A tyrosine set between two glycines, where one helix ends and the chain turns into the next, was the most distinctive residue of this site on a plasmid stabilization system protein from Ferrimicrobium. The helices on either side offered a largely hydrophobic surface, with arginines at its margins.

Target sequence: MKQRVQPARYRVLAHPAIADDLAMLAGYGPQAVIAARKVLDDLAYARVTGKLLGSRYVTGDLTGYASVKFDVPGSPTRRFRLVYGDIDNETRGVLAIGVRDEHAIYRLALERLQTSNESSTADEF

Starting minibinder, 91 residues: MYEEILRILRMGRSERFEAFERFVERNKEELKSLAEEDIFLYALVVSLYLEKKLSKIIGGNGFEGISKFSDEERKRVMKKVIEEFREYLNS

Computed backbone of the complex, before any changes:
């Protein structure tokens, strides 16, 4: 097996509630958890850039944040989302991971963004 | 611990539950704090616990049993399963 080790481009930090998101994701099987971890690796190594979010009536103001769509083997395509933002030039912060469920994932991310402004805590992956 | 969990996930159905039980017994103290130390590994362990629990109730592949659940039903099930797993580790 060939391995190539390169330093990560970004430090990826998680909102404290991401532990809950991942535990919930386990309800879609271990492949959902593994898929989410791969997305975080891709964010750290700059292999993926999410779609920029903005201010929308349905989801509120997530300007400056982005979402990554990811698939889980055995689940419908485009069902899962990860919402993140660049904290600085070397750090990305993850606000939410889960099923899209129409617009619920984006509303959850907004709620967490607002509570994070009141309390500054993060876990590093 | 991660490599061991991945190895368990690759096992066949008949082997996986016994291997998971041995894994939990060997690592019970470490698992009690795993959610704070490695949230991905914790979630993978929860998925194995869920599969084991559902297989006892419905037989066969436990994830097939919840594949028909709506996202809301799955959320309710998972809240209960996560709490039950925490109690299981502390028993």
């Amino acid at each position: 097996m060939k391995q190539r080790v390169q330093p990560a481009r970004y430090r990826v930090l998680a909102h404290p509630a991401i532990a809950d998101d991942l535990a919930m994701l386990a309800g879609y099987g271990p492949q959902a958890v593994i898929a989410a971890r791969k997305v975080l690796d891709d964010l750290a190594y700059a292999r993926v850039t999410g779609k920029l979010l903005g201010s929308r009536y349905v989801t509120g103001d997530l300007t400056g944040y982005a979402s990554v769509k990811f698939d889980v083997p055995g689940s419908p395509t485009r069902r899962f989302r990860l919402v993140y933002g660049d904290i600085d030039n070397e750090t990305r912060g993850v606000l939410a991971i889960g099923v899209r469920d129409e617009h619920a994932i984006y509303r959850l991310a907004l709620e967490r963004l607002q509570t994070s402004n009141e309390s500054s805590t993060a876990d590093e992956f | 611990m991660y490599e061991e969990i991945l190895r368990i996930l690759r096992m066949g159905r008949s082997e996986r539950f016994e291997a998971f039980e041995r894994f939990v017994e060997r690592n019970k103290e470490e698992l009690k704090s795993l959610a704070e130390e490695d949230i991905f590994l914790y979630a993978l362990v929860v998925s194995l616990y869920l599969e084991k629990k559902l297989s006892k109730i419905i037989g066969g592949n436990g994830f097939e049993g919840i594949s028909k659940f709506s996202d809301e039903e799955r959320k309710r099930v998972m809240k209960k399963v996560i709490e039950e797993f925490r109690e299981y580790l502390n028993s």

All structures were computed, and the effect of each change was inferred from the predicted interface rather than measured. Each trial was made on, and compared with, the best design up to that point, called the parent sequence.

## Trial 1: Arg74Lys and Lys79Leu

As far as predicted binding went, Arg74Lys with Lys79Leu was detrimental. In binder helix 4, Arg74 had rested against target Tyr28. The lysine lost that contact and sat near the like charge of target Arg78, although binder Asp71 gained a salt bridge to that arginine. Position 79 made no steady contact either way, so the lysine seemed the likelier cause. Neither change was kept.

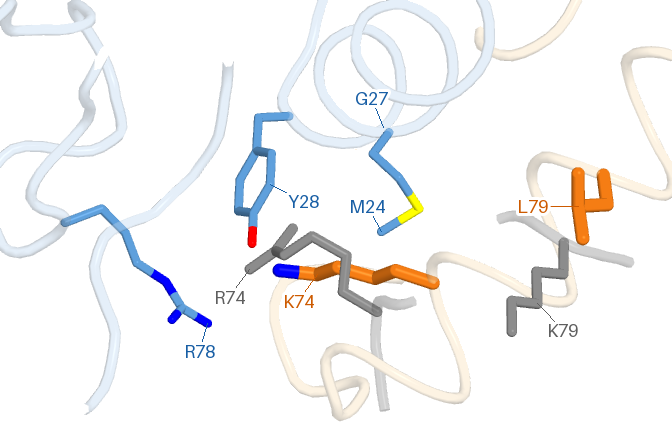
Arg74Lys and Lys79Leu, with old side chains in gray, new ones in orange, and target Met24, Gly27, Tyr28 and Arg78 in blue. Only one of the repeated predictions is pictured each time, with dashes for its possible hydrogen bonds; only those that persist from model to model count as bonds in the text.

## Trial 2: Asp71Met and Arg74Phe

With Asp71Met and Arg74Phe swapped in, the binder was predicted to bind much like the parent sequence, which stayed in place. Met71 removed a negative charge near target Asp101 and touched target Val99, while Phe74 spread over target Met24, Gly27 and Tyr28. Binder Ala43 lost contact with target Leu22. A more hydrophobic helix 4 was apparently tolerated without any net benefit.

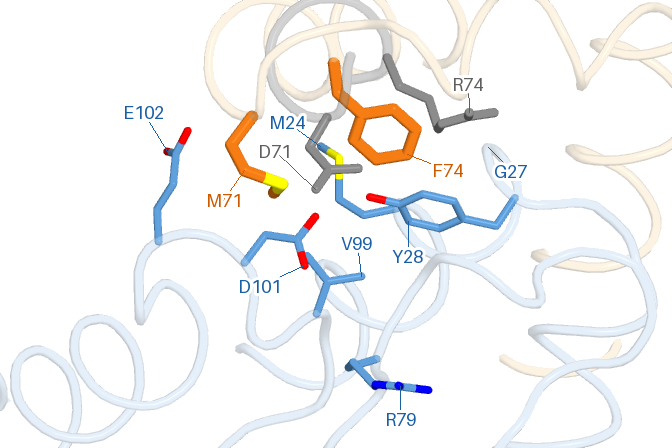
Arg74Phe and Asp71Met among target residues including Met24, Tyr28, Val99 and Asp101.

## Trial 3: Tyr42Trp and Ile58Glu

For the variant with Tyr42Trp and Ile58Glu, predicted binding improved, and it became the parent sequence. Neither position 42 in helix 3 nor position 58 in the following loop touched the target steadily, before or after. Binder Ser67 gained a contact with target Tyr28, which suggested an indirect effect, but the contacts did not reveal which change helped.

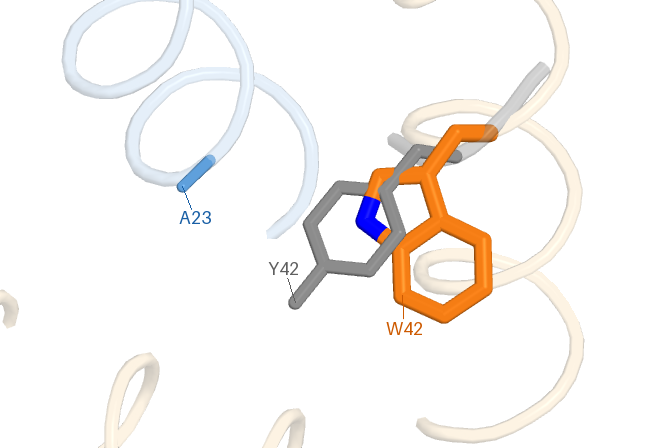
Tyr42Trp, shown with target Ala23.

## Trial 4: Ile57Lys and Lys75Arg

Putting Ile57Lys and Lys75Arg into the binder left modelled binding about as it was, and neither was adopted. Position 57, in helix 3, had no lasting target contact with either side chain. In helix 4, Arg75 leaned on target Met24 as the lysine had, and came near the positive charge of target Arg112 with no evident net cost.

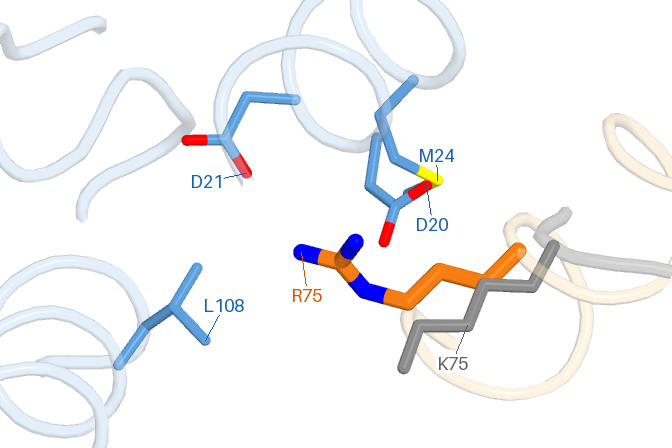
Lys75Arg with target Asp20, Asp21, Met24 and Leu108.

## Trial 5: Ala43Thr and Phe63Ile

The mutant carrying Ala43Thr and Phe63Ile was expected to bind less avidly than the parent sequence and was dropped. Thr43, in helix 3, retained the alanine's contacts with target Leu22 and Val33. In the binder loop, Phe63 had covered the target turn from Gly27 to Pro30, whereas isoleucine reached only Tyr28 and Gly29. Binder Ser47 also lost target Gly29. A flat ring may suit this exposed backbone better, though the bulkier threonine could have contributed.

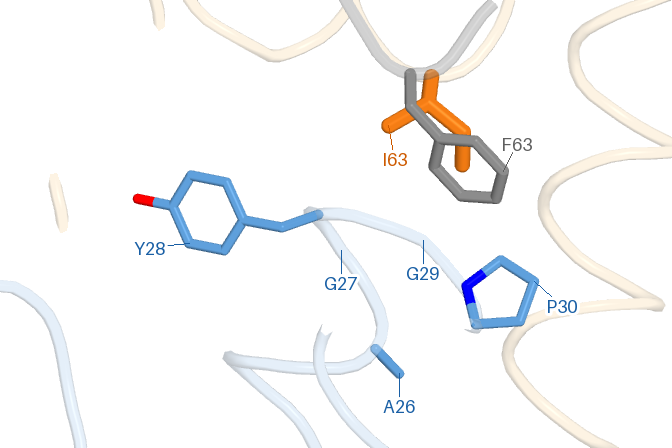
Phe63Ile beside the target stretch from Ala26 to Pro30.

## Trial 6: Leu9Phe and Phe63Trp

In terms of computed binding, Leu9Phe with Phe63Trp was detrimental, so the parent sequence stood. Phe9, in helix 1, kept target Pro30 and added Ile34, but Trp63 lost Pro30. Binder Leu50 reached target Gly27, while binder Ser67 left target Tyr28 and binder Arg74 approached the like-charged target Arg78. The larger side chains may have unsettled the fit around the turn.

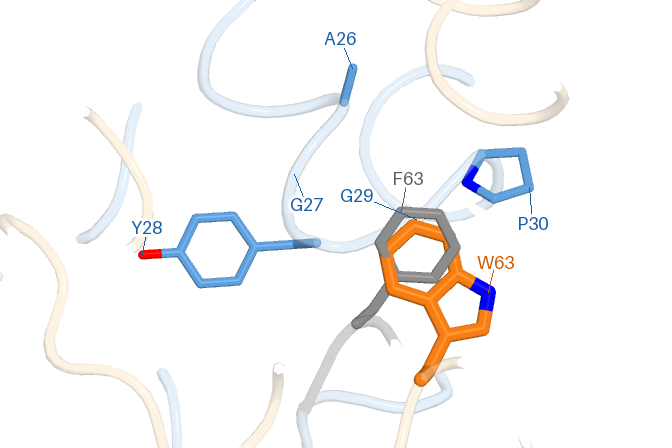
Phe63Trp with target Ala26, Gly27, Tyr28, Gly29 and Pro30.

## Trial 7: Leu44Trp and Met78Asn

Swapping in Leu44Trp and Met78Asn gave a far weaker predicted binder, which was discarded. Leu44, in helix 3, had nestled among target Pro30, Val33 and Ile34, and tryptophan lost the proline. In helix 4, Asn78 traded the methionine's contacts with target Ala26 and Gly27 for contact with Met24 and a hydrogen bond to its backbone. The binder shifted, and new hydrogen bonds elsewhere did not compensate. Extra bulk at 44, polarity at 78, or both probably spoiled the hydrophobic fit.

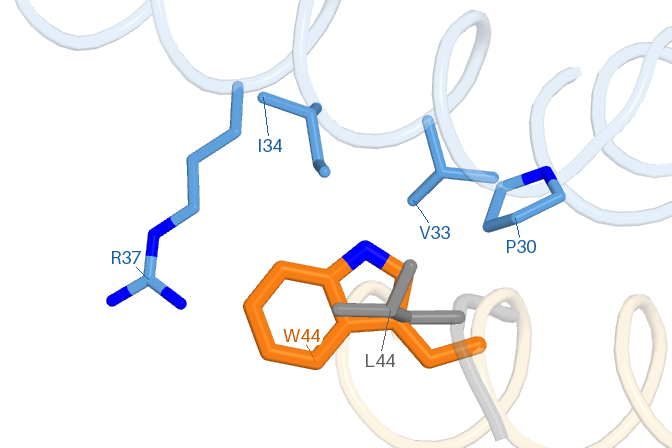
Leu44Trp with target Pro30, Val33, Ile34 and Arg37.

## Trial 8: Leu9Arg and Phe40Glu

For the variant with Leu9Arg and Phe40Glu, predicted binding deteriorated sharply, and neither change was retained. Arg9 still touched target Pro30. Phe40, in helix 3, had lain among target Leu22, Ala36, Arg37, Leu40 and Phe125. Glutamate kept only Leu40 and Arg37, forming a salt bridge with the latter. The binder moved, and its Leu44 lost target Pro30 and Ile34. An ion pair was probably poor compensation for a buried ring.

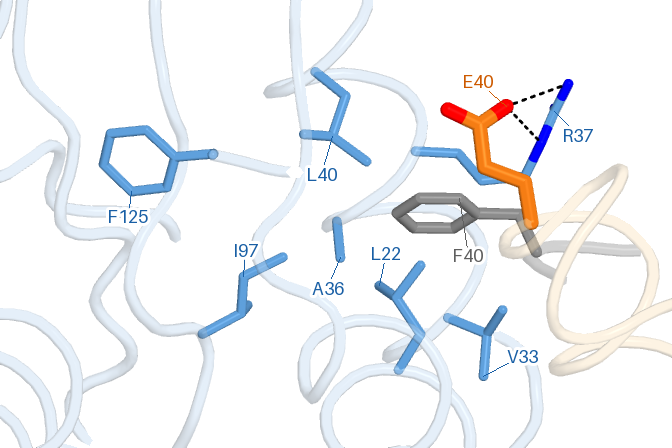
Phe40Glu among target residues including Leu22, Arg37, Leu40 and Phe125.

## Trial 9: Ile66Gly and Ser67Gln

The binder loop changes Ile66Gly and Ser67Gln weakened modelled binding and were set aside. Ile66 had only grazed target Gly27, but Ser67 had touched target Tyr28 and made a backbone hydrogen bond to target Arg78. Neither replacement held a steady contact. Binder Phe63 gained a backbone hydrogen bond with target Gly27 while losing Gly29 and Pro30, so the loop seemed to have rearranged, perhaps helped by glycine's flexibility.

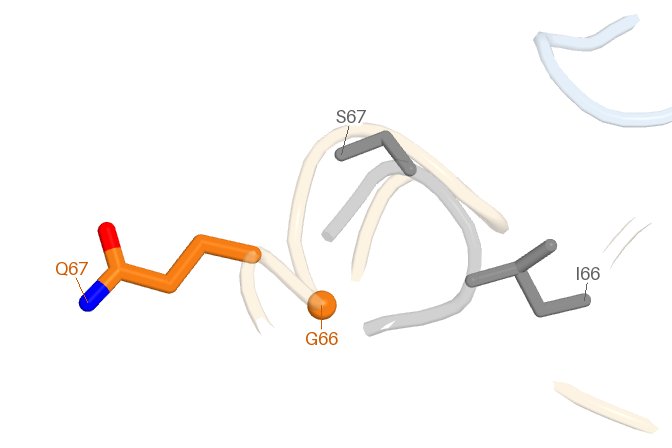
Ser67Gln and Ile66Gly, with the old binder laid onto the new pose and no target residue near enough to draw.

## Trial 10: Ala43Gly and Val46Ile

The mutant with Ala43Gly and Val46Ile was expected to bind more avidly than the parent sequence, and replaced it. Gly43 only brushed target Leu22, Ala26 and Val33, while Ile46 settled against Ala26, which valine had scarcely reached. Binder Tyr2 gained a hydrogen bond to target Arg37, the binder's Phe69 backbone gained one to target Arg78, and binder Leu50 met target Gly27. Some contacts of binder Phe40, Ser47 and Phe63 were lost. Trimming one side chain and extending another may have reseated helix 3, but neither change was tested alone.

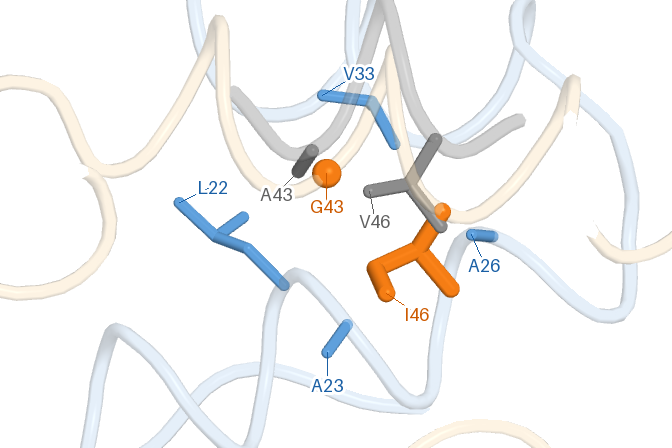
Ala43Gly and Val46Ile with target Leu22, Ala23, Ala26 and Val33.

## Trial 11: Phe40Leu and Leu50Phe

For predicted binding, Phe40Leu with Leu50Phe was strongly detrimental, and the pair was dropped. The new leucine still met target Leu22, Arg37 and Leu40, and Phe50 still met target Gly27, although binder Arg74 lost that glycine. The contacts hardly explained so large a loss. Leucine may have filled its space less well, or phenylalanine may have crowded the turn.

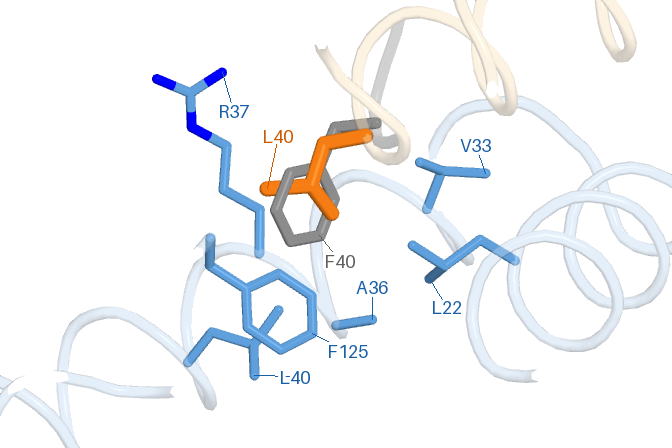
Binder Phe40Leu with target residues including Leu22, Val33, Arg37 and Leu40.

## Trial 12: Phe40Met and Lys75Ile

With Phe40Met and Lys75Ile swapped in, the design ended up a weaker binder in the prediction and was not kept. Met40 held the ring's partners and added target Ala36 and Phe125, while Ile75 lay against target Asp20 and Met24. However, binder Ile46, Leu50 and Phe69 lost the contacts acquired in trial 10. The local gains may have come at the expense of the overall seating.

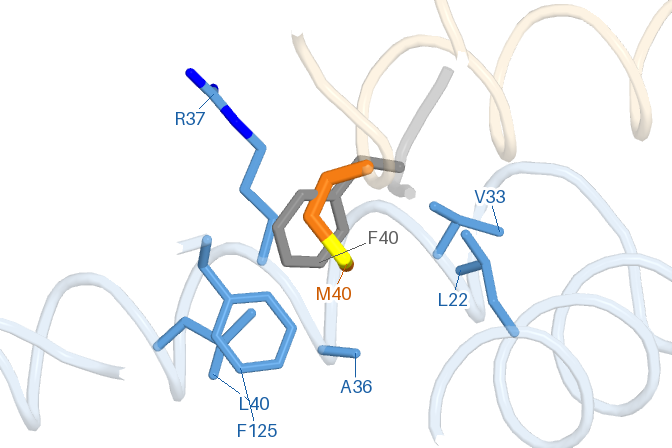
Phe40Met with target residues including Leu22, Ala36, Arg37 and Phe125.

## Trial 13: Ser33Asn and Ile39Pro

For the variant with Ser33Asn and Ile39Pro, computed binding persisted essentially unchanged, and the parent sequence was retained. Position 33, in helix 2, made no steady target contact in either form. Pro39 kept target Ala19 but lost Leu22. Proline is often accommodated at the beginning of a helix, which may explain its tolerance this early in helix 3.

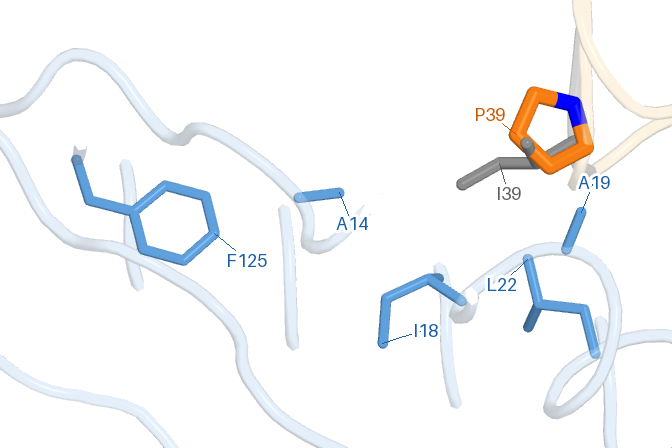
Ile39Pro with target Ala14, Ile18, Ala19, Leu22 and Phe125.

## Trial 14: Glu36Gln and Ile46Pro

Introducing Glu36Gln and Ile46Pro greatly weakened predicted binding, and both were discarded. The binder could no longer be placed reliably, so no new contacts could be read. Glu36, in helix 2, had made no steady contact, whereas Ile46 had rested on target Ala26. Proline was the likelier cause, since in the middle of helix 3 it would interrupt backbone hydrogen bonding.

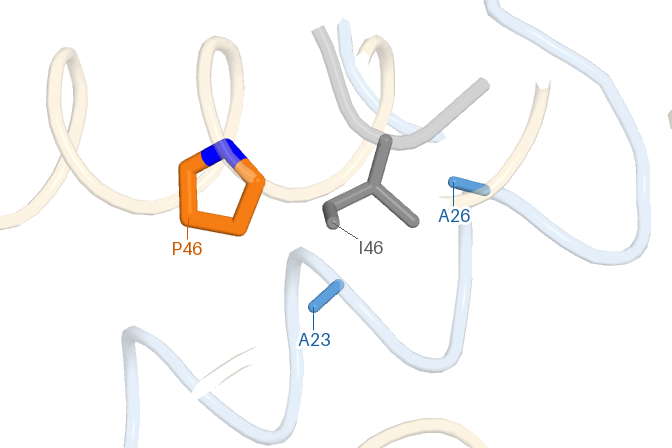
Ile46Pro with target Ala23 and Ala26.

## Trial 15: Tyr2Ser and Arg74Phe

The mutant with Tyr2Ser and Arg74Phe was expected to bind less avidly than the parent sequence, which stood. In helix 1, Ser2 lost the tyrosine's packing and hydrogen bond with target Arg37. Phe74 stayed against target Gly27 and Tyr28 but lacked arginine's hydrogen bond to the Gly27 backbone, and binder Asp71 lost its polar links to target Tyr28 and Arg78. Since Phe74 had been tolerated in trial 2, the cost may have come from Ser2 or from the different surroundings of position 74.

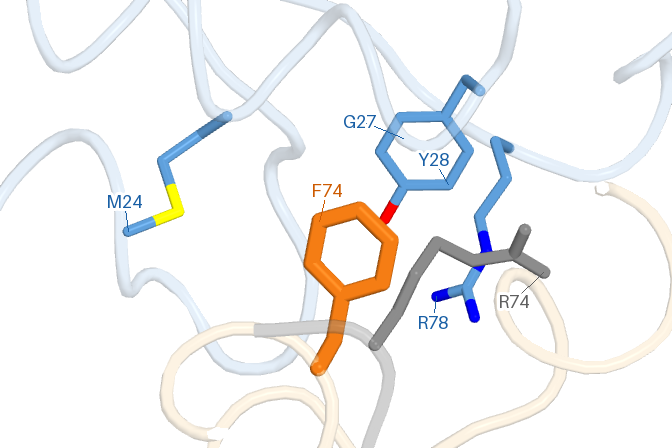
Arg74Phe with target Met24, Gly27, Tyr28 and Arg78.

## Trial 16: Leu9Gln and Arg74Lys

As far as modelled binding went, Leu9Gln with Arg74Lys was detrimental, and neither was carried forward. Gln9 only skimmed target Pro30, against which leucine had packed. Lys74 kept target Tyr28 but lost both packing and hydrogen bonding with Gly27, which binder Leu50 also left. Binder Glu72 came near the like charge of target Asp101. Either change could have loosened the hold on the turn.

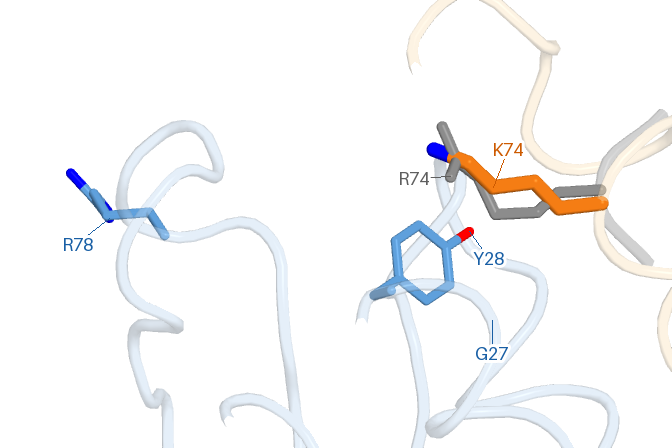
Arg74Lys with target Gly27, Tyr28 and Arg78.

## The final design

The best design came from trial 10. It carried Tyr42Trp, Ala43Gly, Val46Ile and Ile58Glu, had a confidently modelled interface, and was predicted to bind far better than the start.

Final sequence: MYEEILRILRMGRSERFEAFERFVERNKEELKSLAEEDIFLWGLVISLYLEKKLSKIEGGNGFEGISKFSDEERKRVMKKVIEEFREYLNS

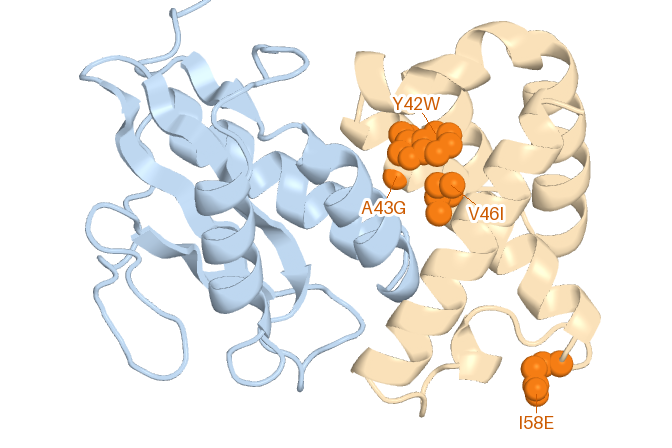
The final complex, with the target in pale blue, the binder in pale orange, and side chains that differ from the start as orange spheres.

## What this target wanted

The predictions favored a closely fitted hydrophobic face on binder helix 3: phenylalanine at 40 against target Leu22, Arg37 and Leu40, leucine at 44 against target Pro30, Val33 and Ile34, and glycine at 43 paired with isoleucine at 46 by target Ala26. Around the target's turn they favored binder Leu9, Leu50, Phe63 and Met78. Polar contacts lined the edges, with binder Tyr2 bonding to target Arg37, binder Asp71 to target Tyr28 and Arg78, and binder Arg74 to the target's Gly27 backbone. Binder Trp42 and Glu58 helped as a pair without steady contact.

Because changes came in pairs, individual preferences remained inferences. The predictions argued against replacing binder Phe40, adding bulky rings at 9, 44 or 50, resizing Phe63, altering the loop at 66 and 67, placing polar residues at 9 or 78, using lysine at 74, or putting proline in the middle of helix 3.